# A two-helix minibinder against a WXG100 family protein

The target is a WXG100 family type VII secretion target from Eubacteriales, possibly a single domain of the protein.

Target sequence: MSAANQKIMVNQNHMDLISAEFDKCANSVGEIITETKNMKNIMAANYKGRATAGLNDYFTVLNNHLDVLKICYEQLADYTIMVRDVTFSVDKALEIFYNKGGAIK

Starting design: DILKMLKKILKRMEKALKKSEEVQDIIEDIKDDDDDDDEEVLEILLKIASKATKEIKKDIKYVEEQIEFNE

Predicted structure:
Amino acid sequence: MSAANQKIMVNQNHMDLISAEFDKCANSVGEIITETKNMKNIMAANYKGRATAGLNDYFTVLNNHLDVLKICYEQLADYTIMVRDVTFSVDKALEIFYNKGGAIK
Amino acid sequence: DILKMLKKILKRMEKALKKSEEVQDIIEDIKDDDDDDDEEVLEILLKIASKATKEIKKDIKYVEEQIEFNE
């Protein structure tokens, strides 16, 4: 008499696994962001003019894109948890993702 | 040393790419083994994760090009 409970438990374990993996992705992107900021700081400390301005602009664009990617993975982790709780419709989840994660586009 | 720092960034990007590909593989495995009740949600997650993987690959290409320029 626990078939419904077993099915819910299986789906919850899958969603927990997927959400944890998205969090790991977000953390990995965060490490890249930290490293690029460290590089910019080192260049600023050793910089004597406009020689590194192009590299600084390049890493600014890269960091902005990485910030969006990190947010996307965090939203995917959050969305997966919402689906796990079974009170959240697919239509609502799509609406939330596209409103907050549209920067992935 | 700029080149050394760029290579460290690239190494971390390759780690993130691997993680993104691993989550896609996990979702695909669950989708193949699961019934129809969860398939729509899993397909949405997979589609978005695939787009995120493509964006990481673009960023890797940007960094690889910068490494070649500084080599």

The starting design has 71 residues, forming two helices joined by an acidic loop. Its first helix runs along the target from Met39 and Phe59, past Glu35 and Glu31, to Ile18 and His14. Its second returns by way of the target's Leu94, Tyr73, His65 and Tyr58. All structures and binding effects described here are computed, not measured. Each mutant is compared with the parent, the best design up to that point.

1. Relative to the parent, serine in place of Ile9 with leucine in place of Val23 makes a far poorer predicted binder. Ile9 rests against the target's Thr36, Met39 and Phe59, whereas serine only grazes this patch. Leu23 keeps valine's contacts with the target's Glu21 and Phe22 and adds Cys25. Lost hydrophobic packing at position 9 is a plausible cause, though the edits are not separated.

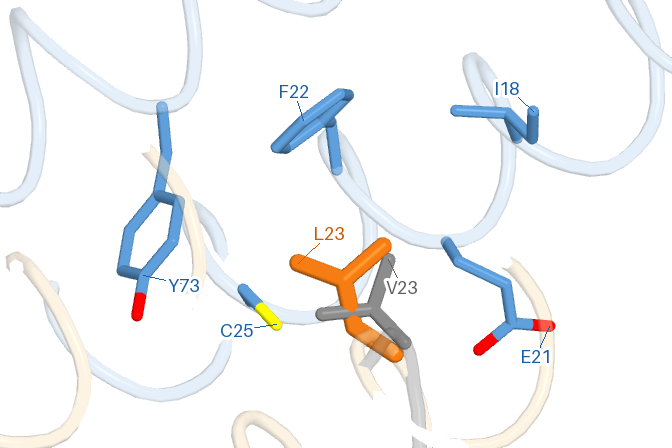
Leucine in place of Val23 near the target's Glu21, Phe22 and Cys25, with the old side chain gray, the new one orange and target residues blue. Here and below, any dashes link polar atoms that lie close in one sampled model; the discussion ignores those that don't recur across predictions.

2. Consider glutamine in place of Glu55 with glutamate in place of Gln66. Predicted affinity is lowered. Gln55 still touches the target's Leu69 but gives up the hydrogen bond to His65, while Glu66 lies against Tyr58 as glutamine does. The binder's Arg12 and Lys15 also lose salt bridges. No single change can be assigned the loss.

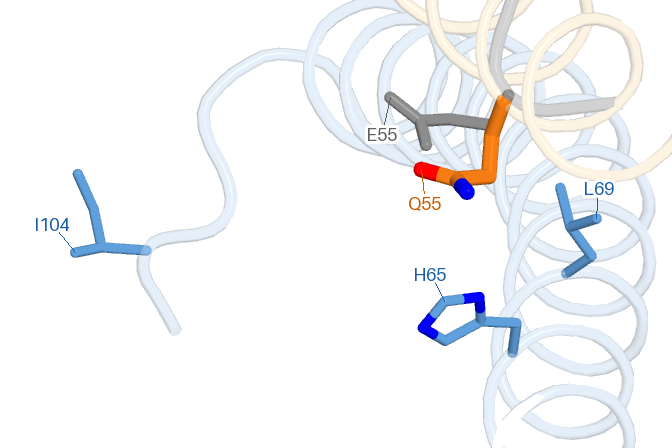
Glutamine in place of Glu55, with the target's His65, Leu69 and Ile104.

3. The predicted outcome for asparagine in place of Asp35 is a wash. Removing the charge ends a salt bridge to the target's Lys7, and asparagine finds no lasting partner. Ion pairs between loops are often well solvated, which may be why this one seems dispensable.

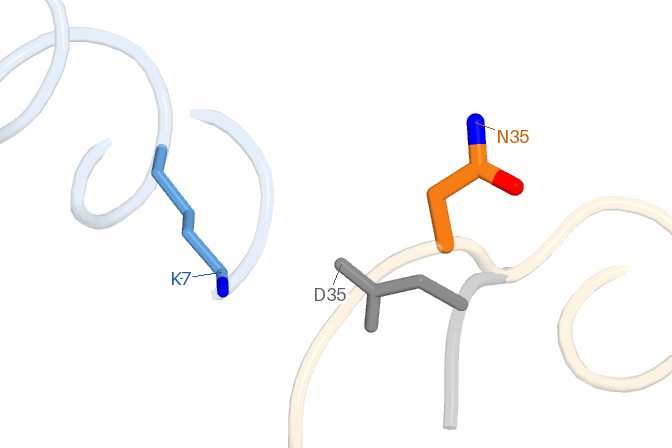
Asparagine in place of Asp35, with the target's Lys7.

4. One would expect the mutant with glutamine in place of Asp34 to bind about as tightly as the parent. Aspartate makes no persistent contact here, while the longer glutamine forms a hydrogen bond with the target's His14. That bond may do little more than replace one to water.

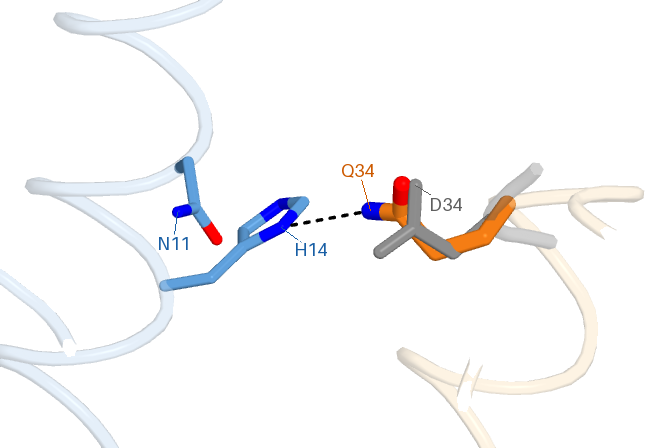
Glutamine in place of Asp34, with the target's Asn11 and His14.

5. The short version for threonine in place of Asp59: likely much worse binding. Aspartate sits against the target's Leu62 and hydrogen-bonds to His65. Threonine is uncharged, branched and less suited to a helix, any of which might matter. The mutant cannot be placed reliably on the target, so the explanation remains tentative.

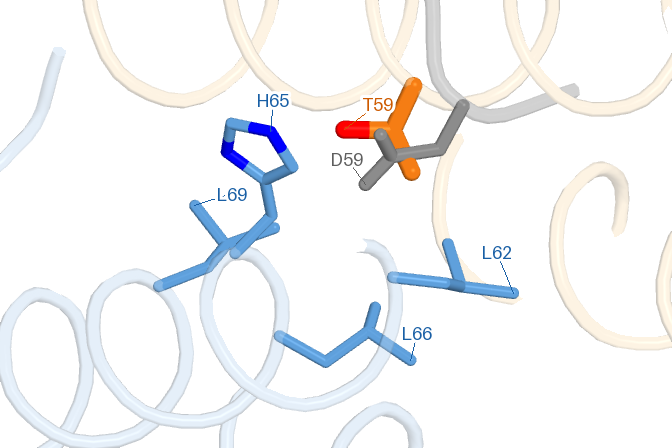
Threonine in place of Asp59, with the target's Leu62, His65, Leu66 and Leu69.

6. Proline in place of Lys19 makes a binder predicted to be roughly equivalent to the parent. Lysine only brushes the target's Lys24, Cys25 and Ser28. Proline settles against Cys25, while the binder's Ser20 loses its hydrogen bond to Tyr73. Since proline usually strains a helix, the tolerance is surprising, and the contacts do not clearly explain it.

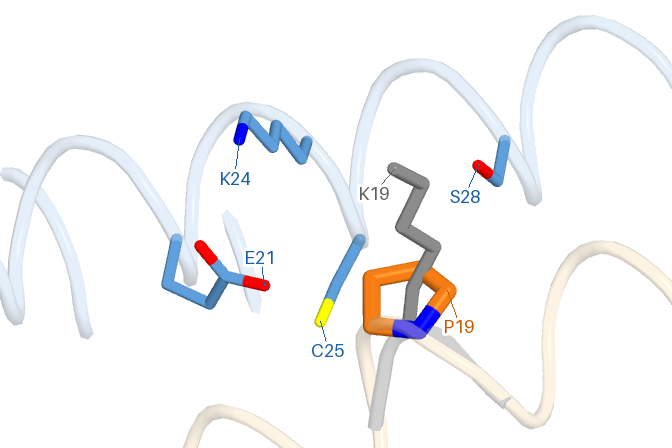
Proline in place of Lys19, with the target's Lys24, Cys25 and Ser28.

7. Consider histidine in place of Lys8 with tyrosine in place of Arg12. Computed affinity is neither raised nor lowered appreciably. The original residues form salt bridges with the target's Glu35, and Arg12 also pairs with Glu31. Histidine hydrogen-bonds to Glu35 instead, and tyrosine lies against both glutamates. This acidic patch apparently does not demand positive partners.

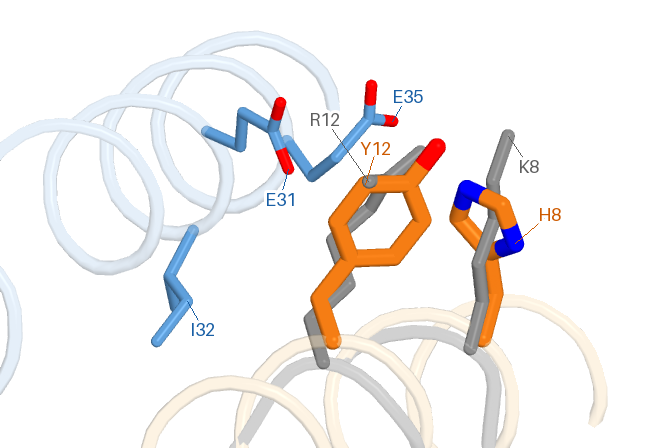
Histidine in place of Lys8 and tyrosine in place of Arg12, with the target's Glu31, Ile32 and Glu35.

8. For lysine in place of Arg12 with methionine in place of Asp59, the predicted outcome is a large loss. Lysine keeps the salt bridge to the target's Glu31 but not to Glu35. Methionine spreads across the target's Leu62, His65, Leu66 and Leu69, yet His65 loses its hydrogen bonds to binder positions 55 and 59. Together with mutant 5, this suggests that the aspartate matters more than extra nonpolar contact, although the lysine may contribute.

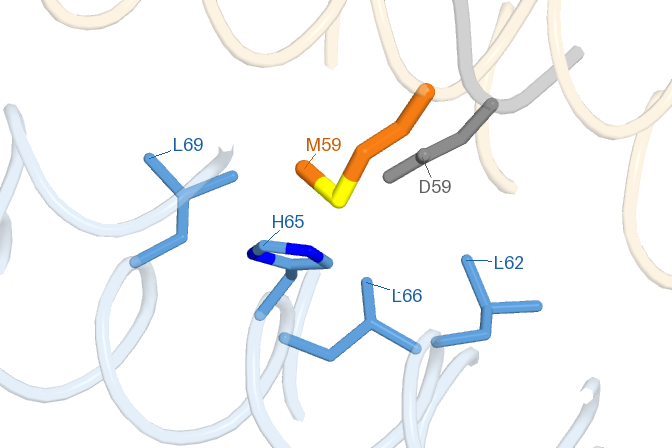
Methionine in place of Asp59, with the target's Leu62, His65, Leu66 and Leu69.

9. With glutamate in place of Gln66 as the only edit, binding is expected to stay about the same. The two side chains are similar in shape, and both lie against the target's Tyr58. This edit alone therefore does not account for the loss in mutant 2.

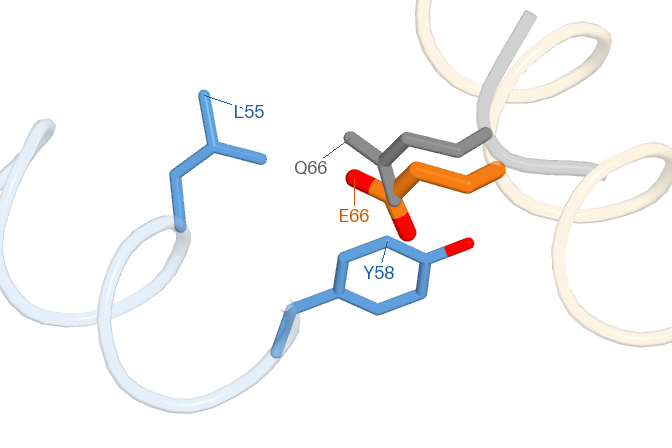
Glutamate in place of Gln66, with the target's Leu55 and Tyr58.

10. The short version for arginine in place of Lys8 with aspartate in place of Arg12: likely no change in binding. Arg8 preserves the salt bridge to the target's Glu35. Asp12 forfeits arginine's ion pairs, touches Ile32 and brings its negative charge near Glu35. Tolerance of even a charge reversal suggests that position 12 is permissive.

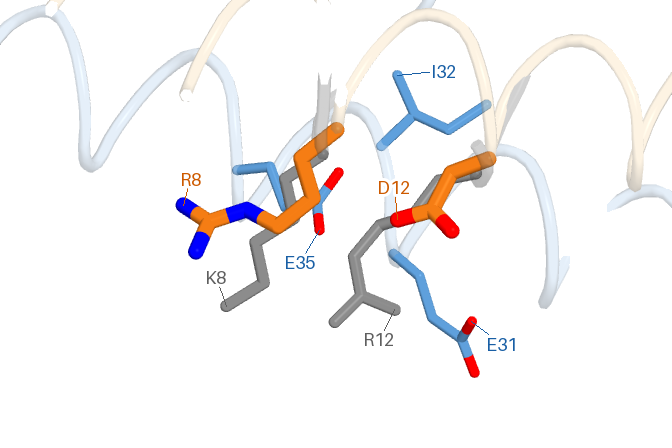
Arginine in place of Lys8 and aspartate in place of Arg12, with the target's Glu31, Ile32 and Glu35.

11. Alanine in place of Ile44 makes a better predicted binder than the parent. Isoleucine contacts the target's Val90 and Leu94, which alanine cannot reach. Meanwhile the binder's loop engages: Asp34 meets the target's His14, and Asp37 hydrogen-bonds to His14 and the backbone of Asn11. Removing a branched side chain may let the binder settle differently, but the local contacts alone do not explain the gain. This mutant becomes the parent.

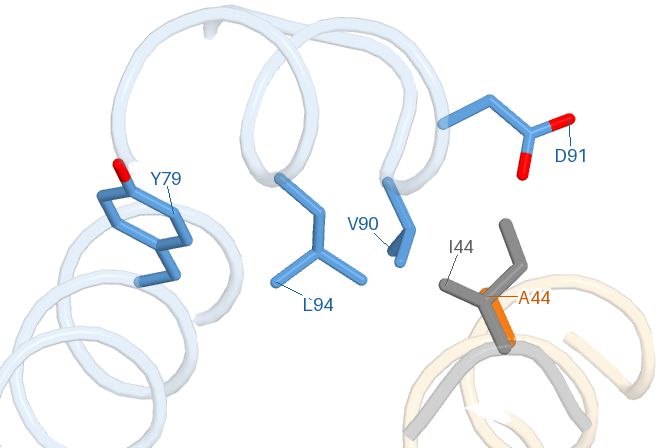
Alanine in place of Ile44, with the target's Tyr79, Val90 and Leu94.

12. Consider asparagine in place of Ala16 with arginine in place of Tyr62. Predicted affinity falls sharply. Alanine has only glancing contacts, whereas asparagine hydrogen-bonds to the target's Ser28 and the backbone of Cys25. Tyrosine covers the target's Tyr58, Val61 and Leu62, but arginine retains only Tyr58. The newly gained loop contacts also disappear. Crowding at position 16, lost aromatic packing at 62, or both could be responsible.

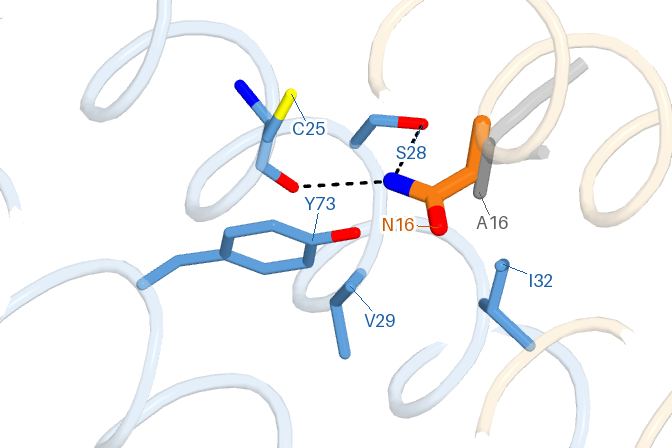
Asparagine in place of Ala16, with the target's Cys25, Ser28, Val29 and Ile32.

13. The computed outcome for aspartate in place of Lys19 with phenylalanine in place of Ala44 is a gain. Where lysine offers a positive charge near the target's Lys24, aspartate forms a salt bridge with it, hydrogen-bonds to Ser28 and touches Cys25. Phenylalanine reaches the target's Tyr79, Leu94 and Phe97, an aromatic-rich patch that may suit a flat ring better than it suits isoleucine. Their separate contributions are unknown, and both edits pass into the new parent.

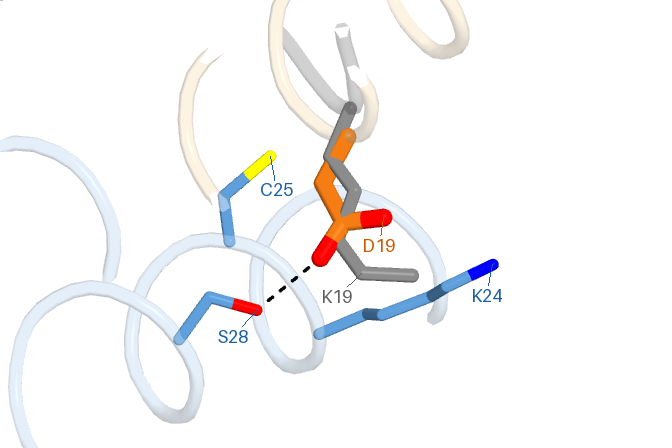
Aspartate in place of Lys19, with the target's Lys24, Cys25 and Ser28.

14. One would expect alanine in place of Ser20 with glutamine in place of Glu55 to leave binding about as tight as before. Ala20 loses the hydrogen bond to the target's Tyr73. Gln55 loses the one to His65 and withdraws from Leu69 and Ile104. New contacts, from the binder's Val23 to Cys25 and Ile56 to Leu69, may compensate. Neither hydrogen bond appears essential in this parent, and mutant 2 remains unexplained.

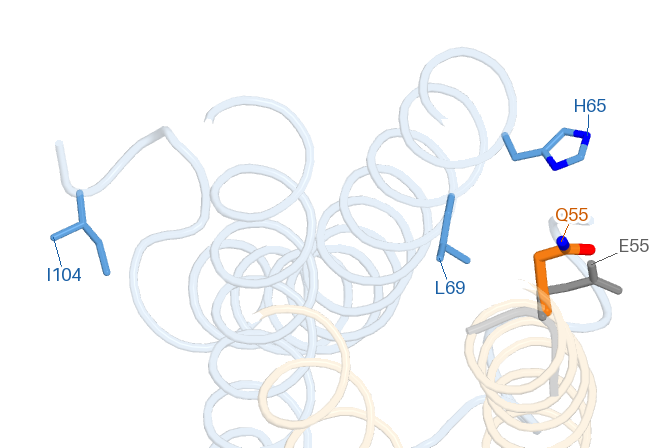
Glutamine in place of Glu55, with the target's His65, Leu69 and Ile104.

15. The short version for isoleucine in place of Leu6: probably no change in affinity. Leucine touches the target's Met39 and Phe59, and its isomer keeps only Phe59. A nonpolar side chain of this size seems sufficient.

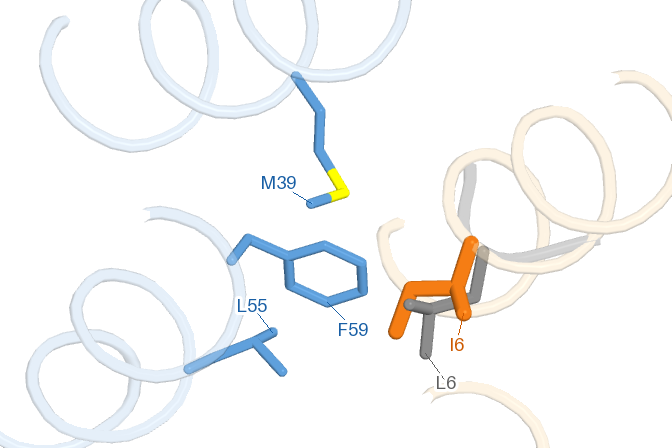
Isoleucine in place of Leu6, with the target's Met39, Leu55 and Phe59.

16. Relative to the parent, tyrosine in place of Ile9 makes a poorer predicted binder. The ring gains the target's Ile32 and Leu62 and hydrogen-bonds to Thr36, but leaves Met39. The binder's Asp37 also loses its bonds to Asn11 and His14. Read alongside mutant 1, this suggests a site best filled by a medium-sized aliphatic side chain.

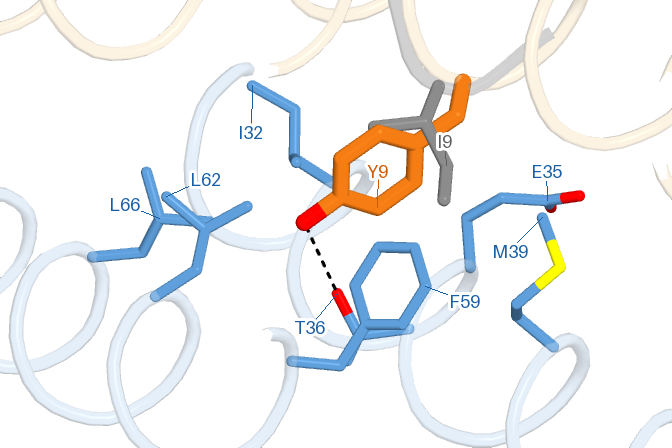
Tyrosine in place of Ile9, with the target's Ile32, Thr36, Met39, Phe59 and Leu62.

The best design overall is mutant 13, which differs from the start by aspartate in place of Lys19 and phenylalanine in place of Ile44. It is predicted to bind far better than the starting design, with a confidently modelled interface.

Final design: DILKMLKKILKRMEKALKDSEEVQDIIEDIKDDDDDDDEEVLEFLLKIASKATKEIKKDIKYVEEQIEFNE

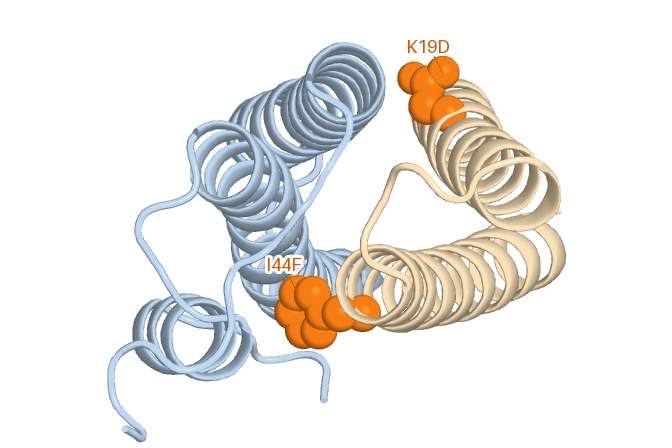
The whole final complex, with the target pale blue, the binder pale orange and the side chains that differ from the start as orange spheres.

The predictions favor a long hydrophobic interface with a few well-placed acidic residues. On the binder's first helix, they favor isoleucine at position 9 and leucine or isoleucine at 6, against the target's Met39 and Phe59 patch. On the second, they favor Asp59 beside the target's His65. Asp19, facing the target's Lys24 and Ser28, and Phe44, against Tyr79, Leu94 and Phe97, are favored as a pair, and even alanine is preferred to isoleucine at 44. Ala16 and Tyr62 are best retained, although they are tested only together.

Binder positions 8, 12, 34, 35 and 66 appear to leave room for variation. The predictions disfavor tyrosine at 9 and threonine at 59, and probably also serine at 9 and methionine at 59. On this target, an added hydrogen bond or a wider spread of contacts does not by itself improve predicted binding.